The target was a VRR-NUC domain-containing protein from Micrococcaceae: MTVKTTKDVHPVLQWDERTFQKMVVDAARLLGYRQIYHTHNSKRSQPGFPDLVLVSTARKRTLFVELKTMTGKVSPYQEEWIGALREAGQEAVILRPSDWRSRRVHAILSGEEVLCA

The starting nanobody, numbered sequentially along its chain, was: QVQLVESGGGLVQAGDSLRLSCAASGRTESTKFMGWFRQALGKEREFVAVIFWIHDYPYYTDSVKGRFTISRDNAKNTVYLQMNSLKPEDTAVYYCARKDFDTSIDDGLDEDGFYWGQGTQVTVSS

All structures and outcomes below were computed with a structural model, so they are plausible predictions that no measurement has checked.

## Variant 1: F33I, I54L and P58Q

In the starting design, the first reference, binder Phe33 lay against target Asp26 and Leu30, Ile54 grazed target Trp15, and Pro58 rested on target Arg103. Changing them to Ile, Leu and Gln was predicted to be harmful. Ile33 kept only Asp26, Leu54 had no lasting contact, and Gln58 formed a backbone hydrogen bond with Arg103. Binder Tyr59 also left target Trp100. Reduced hydrophobic packing may explain the result, though no single change can be blamed.

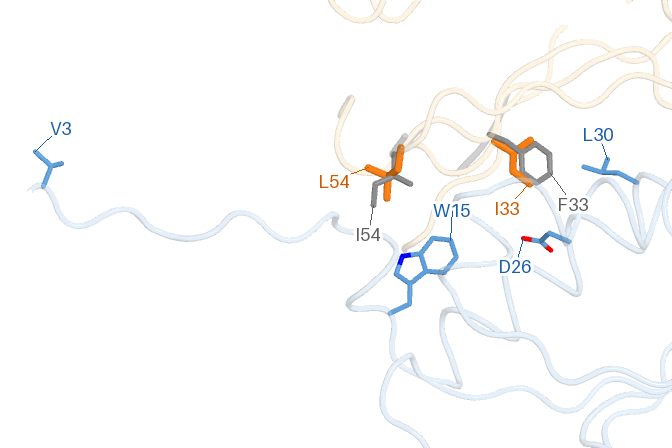
F33I and I54L near target Val3, Trp15, Asp26 and Leu30, with old side chains gray, new ones orange and target residues blue. Dashes in these pictures mark polar contacts in a single prediction; the description keeps to bonds found in a majority of the models.

## Variant 2: F33R, Y57N and P58H

Binder Phe33 and Pro58 were changed again, along with Tyr57, which lay against target Trp100 and Arg101. The variant greatly underperformed the reference in silico, and the model could not place it reliably. Trading aromatic rings for polar groups probably removed useful packing, but the changes were not tested separately.

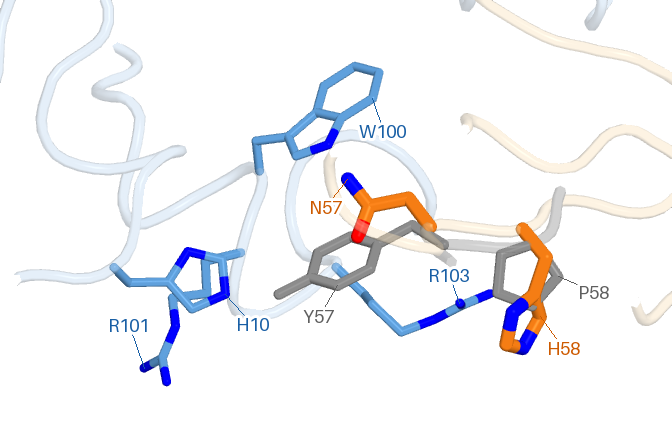
Y57N and P58H overlaid on the reference pose, with target His10, Trp100, Arg101 and Arg103.

## Variant 3: K32Y

Binder Lys32 touched target Met23 and formed a salt bridge with Asp26. Tyrosine here was predicted to be very harmful, leaving no dependable binding geometry. Its long, rigid side chain may have been unable to fit while keeping a polar link to Asp26.

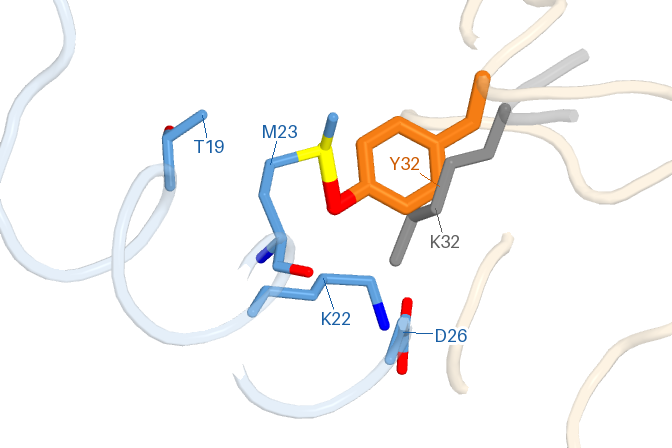
K32Y beside target Thr19, Lys22, Met23 and Asp26.

## Variant 4: P58F

Phenylalanine replaced binder Pro58, the CDR2 residue resting on target Arg103. This variant underperformed in silico. Phe58 only brushed target Arg103 and His106, and binder Phe47 lost contact with target Leu31. The larger ring added little packing, and giving up proline's backbone constraint may have shifted the surrounding surface.

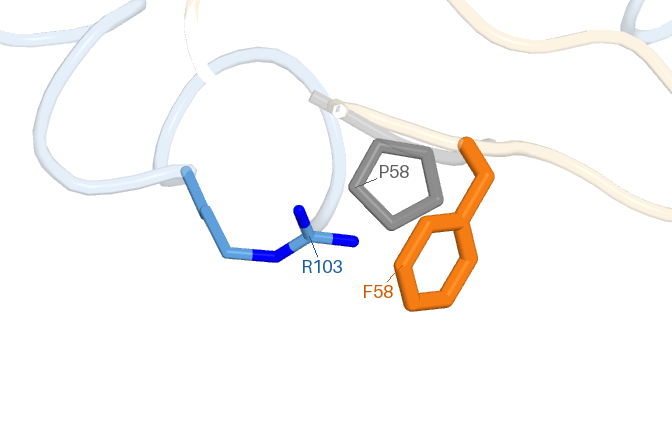
P58F next to target Arg103.

## Variant 5: Y57M

Binder Tyr57, in CDR2 against target Trp100 and Arg101, became methionine. The change was predicted to be helpful, and this variant became the reference. Met57 kept both contacts and also reached target Arg103. A flexible, nonpolar side chain probably fitted better among the tryptophan ring and the aliphatic stems of the arginines.

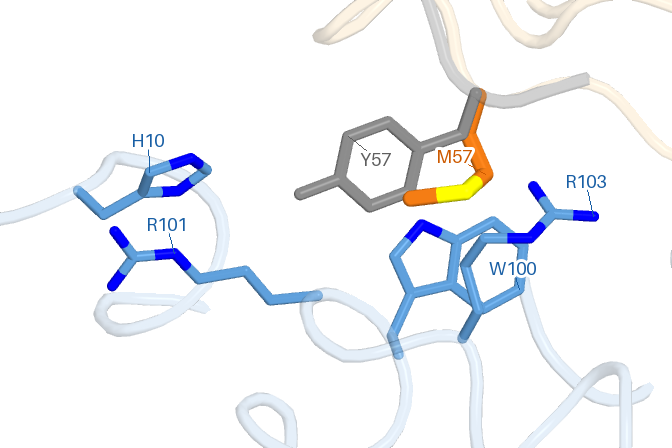
Y57M among target His10, Trp100, Arg101 and Arg103.

## Variant 6: K32H, I54M and F114Y

Each CDR received a change. Binder Lys32 had contacted target Met23 and Asp26, while Ile54 and Phe114 had only skimmed target Val12 and Leu30, respectively. The combination outperformed the reference in silico, and all three changes were carried forward with Y57M.

His32 stayed on Met23 and replaced the salt bridge to Asp26 with a hydrogen bond. Met54 settled against target Trp15, and Tyr114 remained marginal. Binder Tyr59 and Tyr60 gained backbone-mediated hydrogen bonds with target His106. Meanwhile, Asp26 lost its contact with binder Phe33 and its salt bridge with binder Lys99, and binder Val50 eased away from Leu30. The new packing and hydrogen bonds may have outweighed these losses, but the credit cannot be assigned to one change.

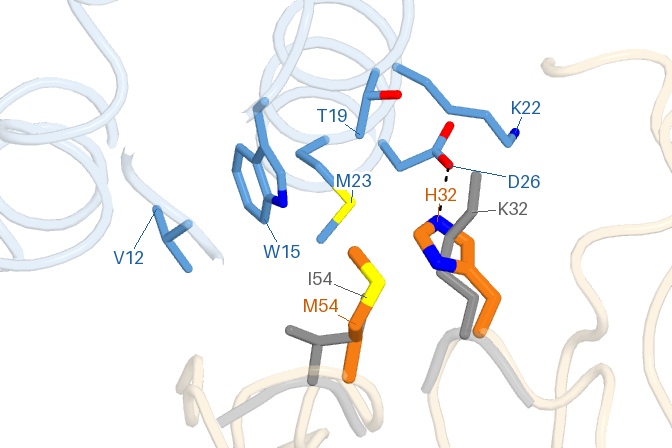
K32H and I54M with target Val12, Trp15, Thr19, Lys22, Met23 and Asp26.

## Variant 7: P58T

Binder Pro58, which now shared a backbone hydrogen bond with target Arg103, was changed to threonine. The model predicted this to be harmful. The bond survived and binder Val50 regained target Leu30, but binder Lys65 stopped packing against target Glu112. Target Arg29 lost a backbone hydrogen bond with binder Gly108 and lay near the like charge of binder Lys99. Local contacts did not explain the result, though the distant shifts again suggested a structural role for proline.

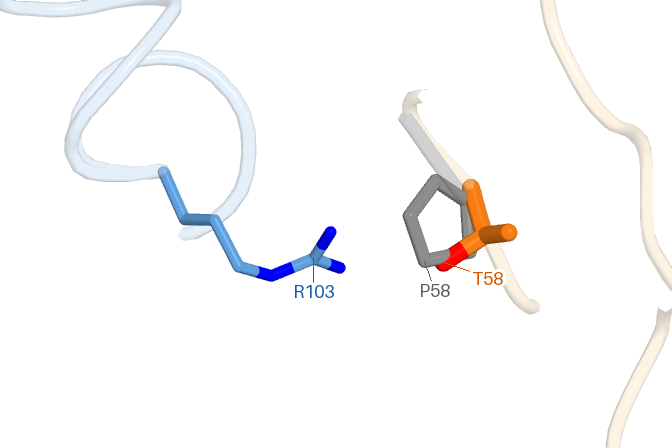
P58T next to target Arg103.

## Variant 8: Y59S

Binder Tyr59 lay against target Ala27, Leu31, Trp100 and His106, and hydrogen-bonded to the His106 backbone. With serine in its place, the design underperformed severely in silico and had no trustworthy pose. Serine keeps a hydroxyl but was probably too short to reach that backbone or cover the hydrophobic patch.

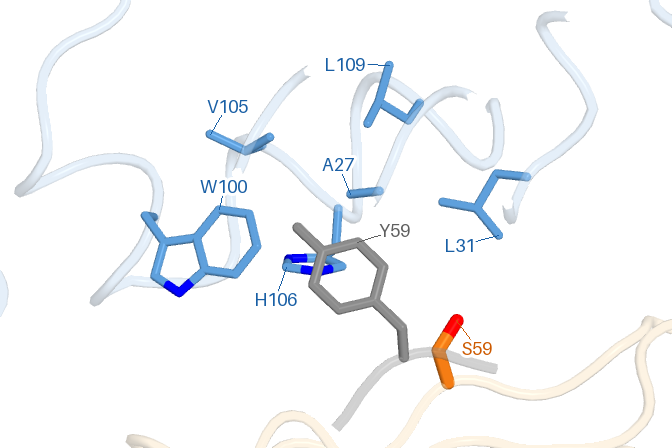
Y59S with target Ala27, Leu31, Trp100, Val105, His106 and Leu109.

## Variant 9: Y59N

Asparagine was next to replace binder Tyr59 on the patch around target Leu31 and Trp100. It too was predicted to be very harmful, and the arrangement of the complex became uncertain. As with serine, the ability to hydrogen-bond apparently could not make up for the missing ring.

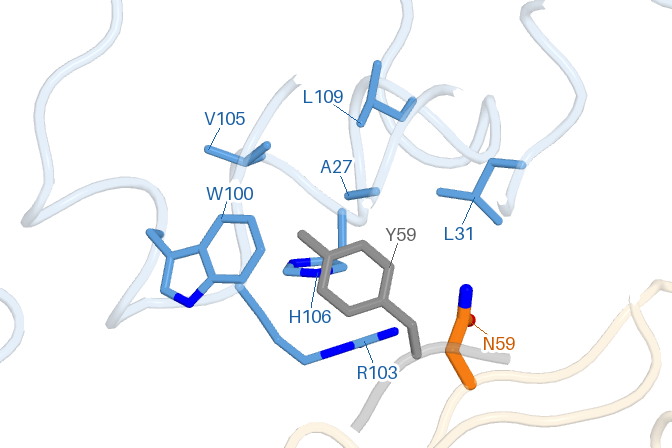
Y59N with target Ala27, Leu31, Trp100, Arg103, Val105, His106 and Leu109.

## Variant 10: F52I

Binder Phe52, in CDR2, contacted target Met23, Ala27, Leu30 and Trp100. The isoleucine variant underperformed by a wide margin in silico, and its contacts could not be assigned reliably. Hydrophobicity alone seemed insufficient, perhaps because a shorter, branched side chain cannot span the same surface as a flat ring.

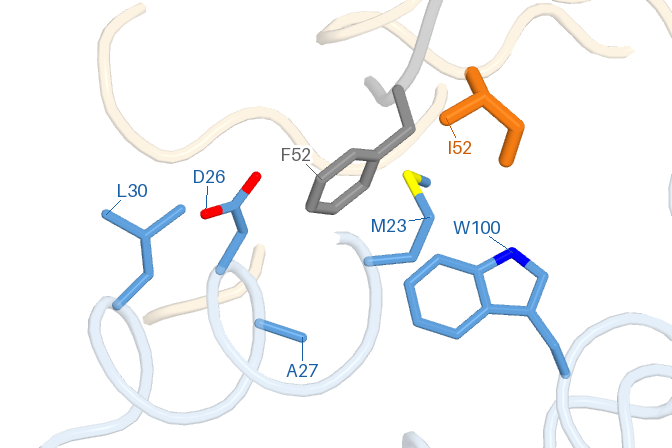
F52I facing target Met23, Asp26, Ala27, Leu30 and Trp100.

## Variant 11: F52P, M57E and Y59H

These changes replaced binder Phe52, Met57 and Tyr59, all of which touched target Trp100. Together they were predicted to be severely harmful, with no well-defined complex. Glutamate might in principle pair with the nearby target arginines, but the loss of nonpolar cover around Trp100 probably dominated. Individual contributions could not be separated here.

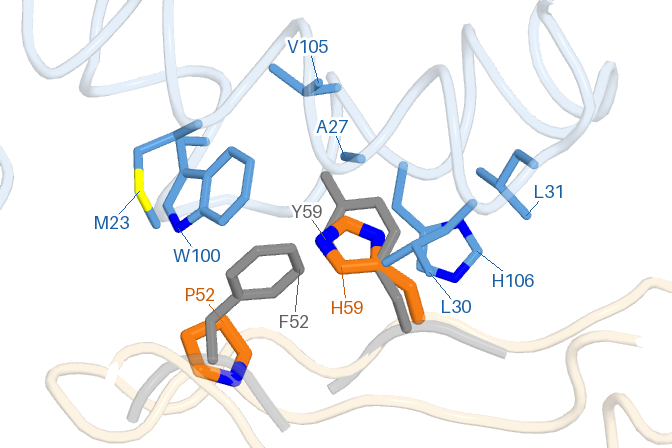
Y59H and F52P overlaid on the reference pose, with target Met23, Ala27, Leu30, Leu31, Trp100, Val105 and His106.

## Variant 12: V50F

Binder Val50, in only glancing contact with target Leu30, was enlarged to phenylalanine. In silico, the variant heavily underperformed the reference and could not be positioned with confidence. A light contact need not mean spare room: the ring may have crowded Leu30 or neighboring binder side chains.

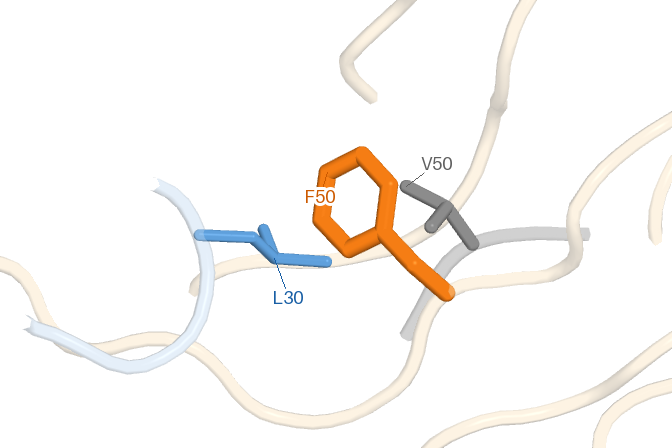
V50F beside target Leu30.

## Variant 13: F52P

Proline replaced binder Phe52 on target Met23, Ala27, Leu30 and Trp100, this time as the only change. The predicted harm was large, and no reliable pose emerged. Proline removed the aromatic surface and may also have distorted the backbone of CDR2. This change alone could have accounted for the outcome of variant 11.

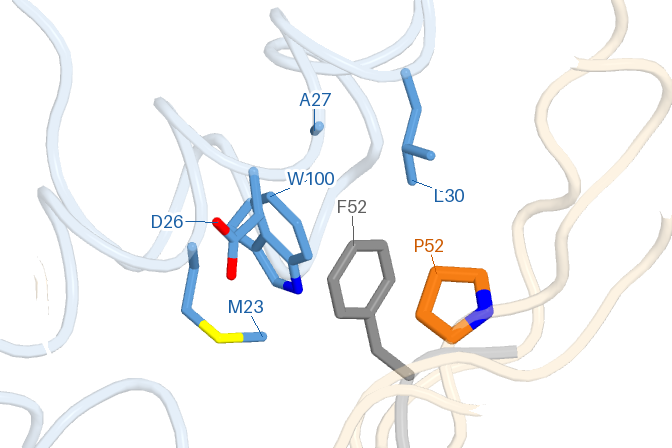
F52P facing target Met23, Asp26, Ala27, Leu30 and Trp100.

## Variant 14: F52Y, G108A and L109W

Binder Phe52, on the target's hydrophobic patch, gained a hydroxyl alongside two CDR3 changes. Binder Gly108 had shared a backbone hydrogen bond with target Arg29, and binder Leu109 had grazed target Arg29 and Arg34. The variant greatly underperformed in silico, and its placement was unresolved. Burying a hydroxyl, stiffening the loop or adding tryptophan's bulk could each have been responsible.

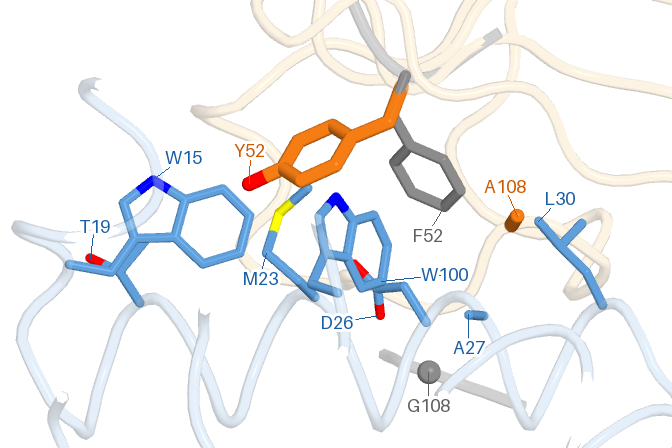
F52Y and G108A overlaid on the reference pose, with target Trp15, Thr19, Met23, Asp26, Ala27, Leu30 and Trp100.

## Variant 15: H55D

Binder His55, in CDR2 against target His10, Pro11, Val12 and Trp15, became aspartate. This was predicted to be helpful, and the variant took over as the reference. Asp55 kept Val12 and Trp15 and formed a hydrogen bond with target Trp100, whose indole NH is a suitable donor for a carboxylate.

Binder His32, Val50 and Met54 gained packing against target Lys22, Leu30 and Thr19, respectively, while binder Pro58 and Gly108 lost their backbone hydrogen bonds to the target. The smaller acceptor may have let this edge of the interface sit more snugly.

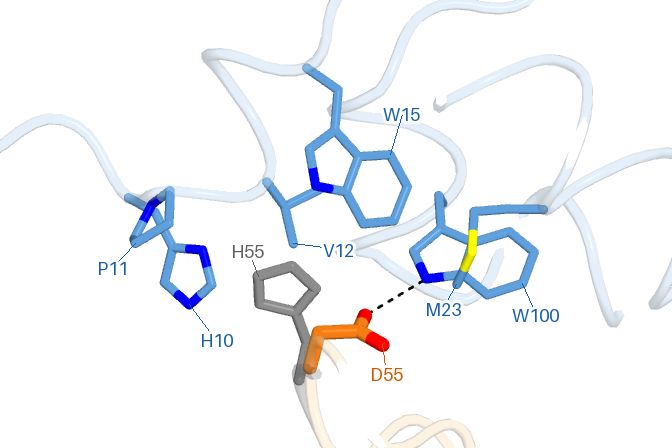
H55D among target His10, Pro11, Val12, Trp15, Met23 and Trp100.

## Variant 16: F52D

Aspartate replaced binder Phe52, which still lay against target Met23, Ala27, Leu30 and Trp100. The change was predicted to be highly harmful and left no credible binding mode. It probably both removed the ring's packing and put a charge in nonpolar surroundings, near the like charge of target Asp26.

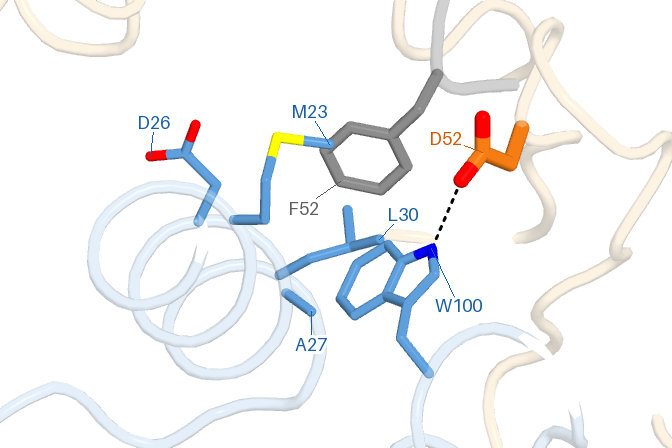
F52D facing target Met23, Asp26, Ala27, Leu30 and Trp100.

## Variant 17: F52V

Binder Phe52 was shortened to valine on the same patch. The variant underperformed sharply in silico, although its contacts could still be read. Val52 kept target Met23 and Trp100 but lost Ala27 and Leu30. Binder Phe47, Asp55 and Met57 also lost their packing against target Leu31, Trp15 and Trp100, respectively. This suggested that the full ring helped seat its neighbors as well as making its own contacts.

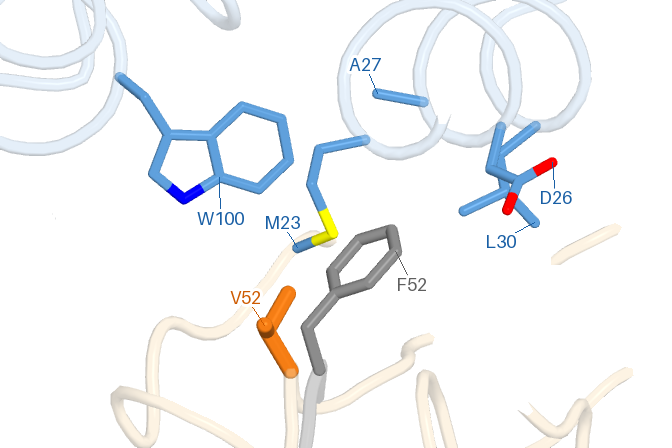
F52V facing target Met23, Asp26, Ala27, Leu30 and Trp100.

## The final design

The best design was variant 15, which carried K32H, I54M, H55D, Y57M and F114Y. It far outperformed the starting nanobody in silico, and its interface was modelled with confidence.

Its sequence was: QVQLVESGGGLVQAGDSLRLSCAASGRTESTHFMGWFRQALGKEREFVAVIFWMDDMPYYTDSVKGRFTISRDNAKNTVYLQMNSLKPEDTAVYYCARKDFDTSIDDGLDEDGYYWGQGTQVTVSS

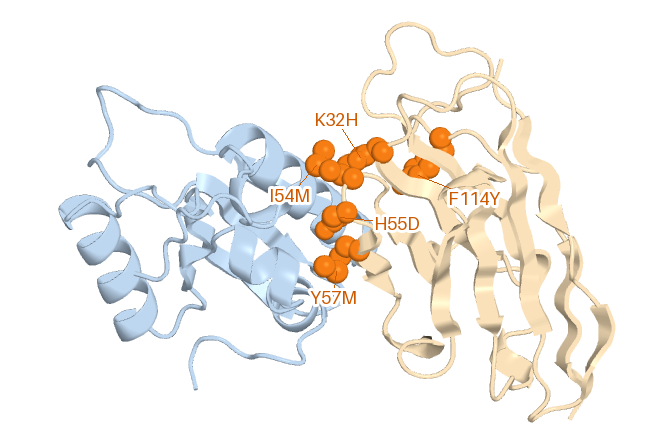
The whole final complex, with the target pale blue, the binder pale orange and side chains that differ from the start as orange spheres.

## What the predictions favored

The predictions favored aromatic cover for the target's hydrophobic surface at Met23, Ala27, Leu30, Leu31 and Trp100. Binder Phe52 and Tyr59 supplied it, and every variant that replaced either greatly underperformed in silico. Binder Phe33, Phe47 and a small Val50 completed the packing around target Leu30, and proline was preferred at position 58.

Around that core, the model preferred a flexible methionine at binder position 57 and an aspartate at 55 to accept a hydrogen bond from target Trp100. Binder His32, Met54 and Tyr114 were supported only as a set. Salt bridges from binder Asp62 and Lys65 to target Arg59 and Glu112 were present in both the starting and final designs, but neither position was varied.

The predictions argued against smaller or charged residues at binder position 52, short polar ones at 59, a bulky ring at 50, tyrosine at 32 and replacing Pro58.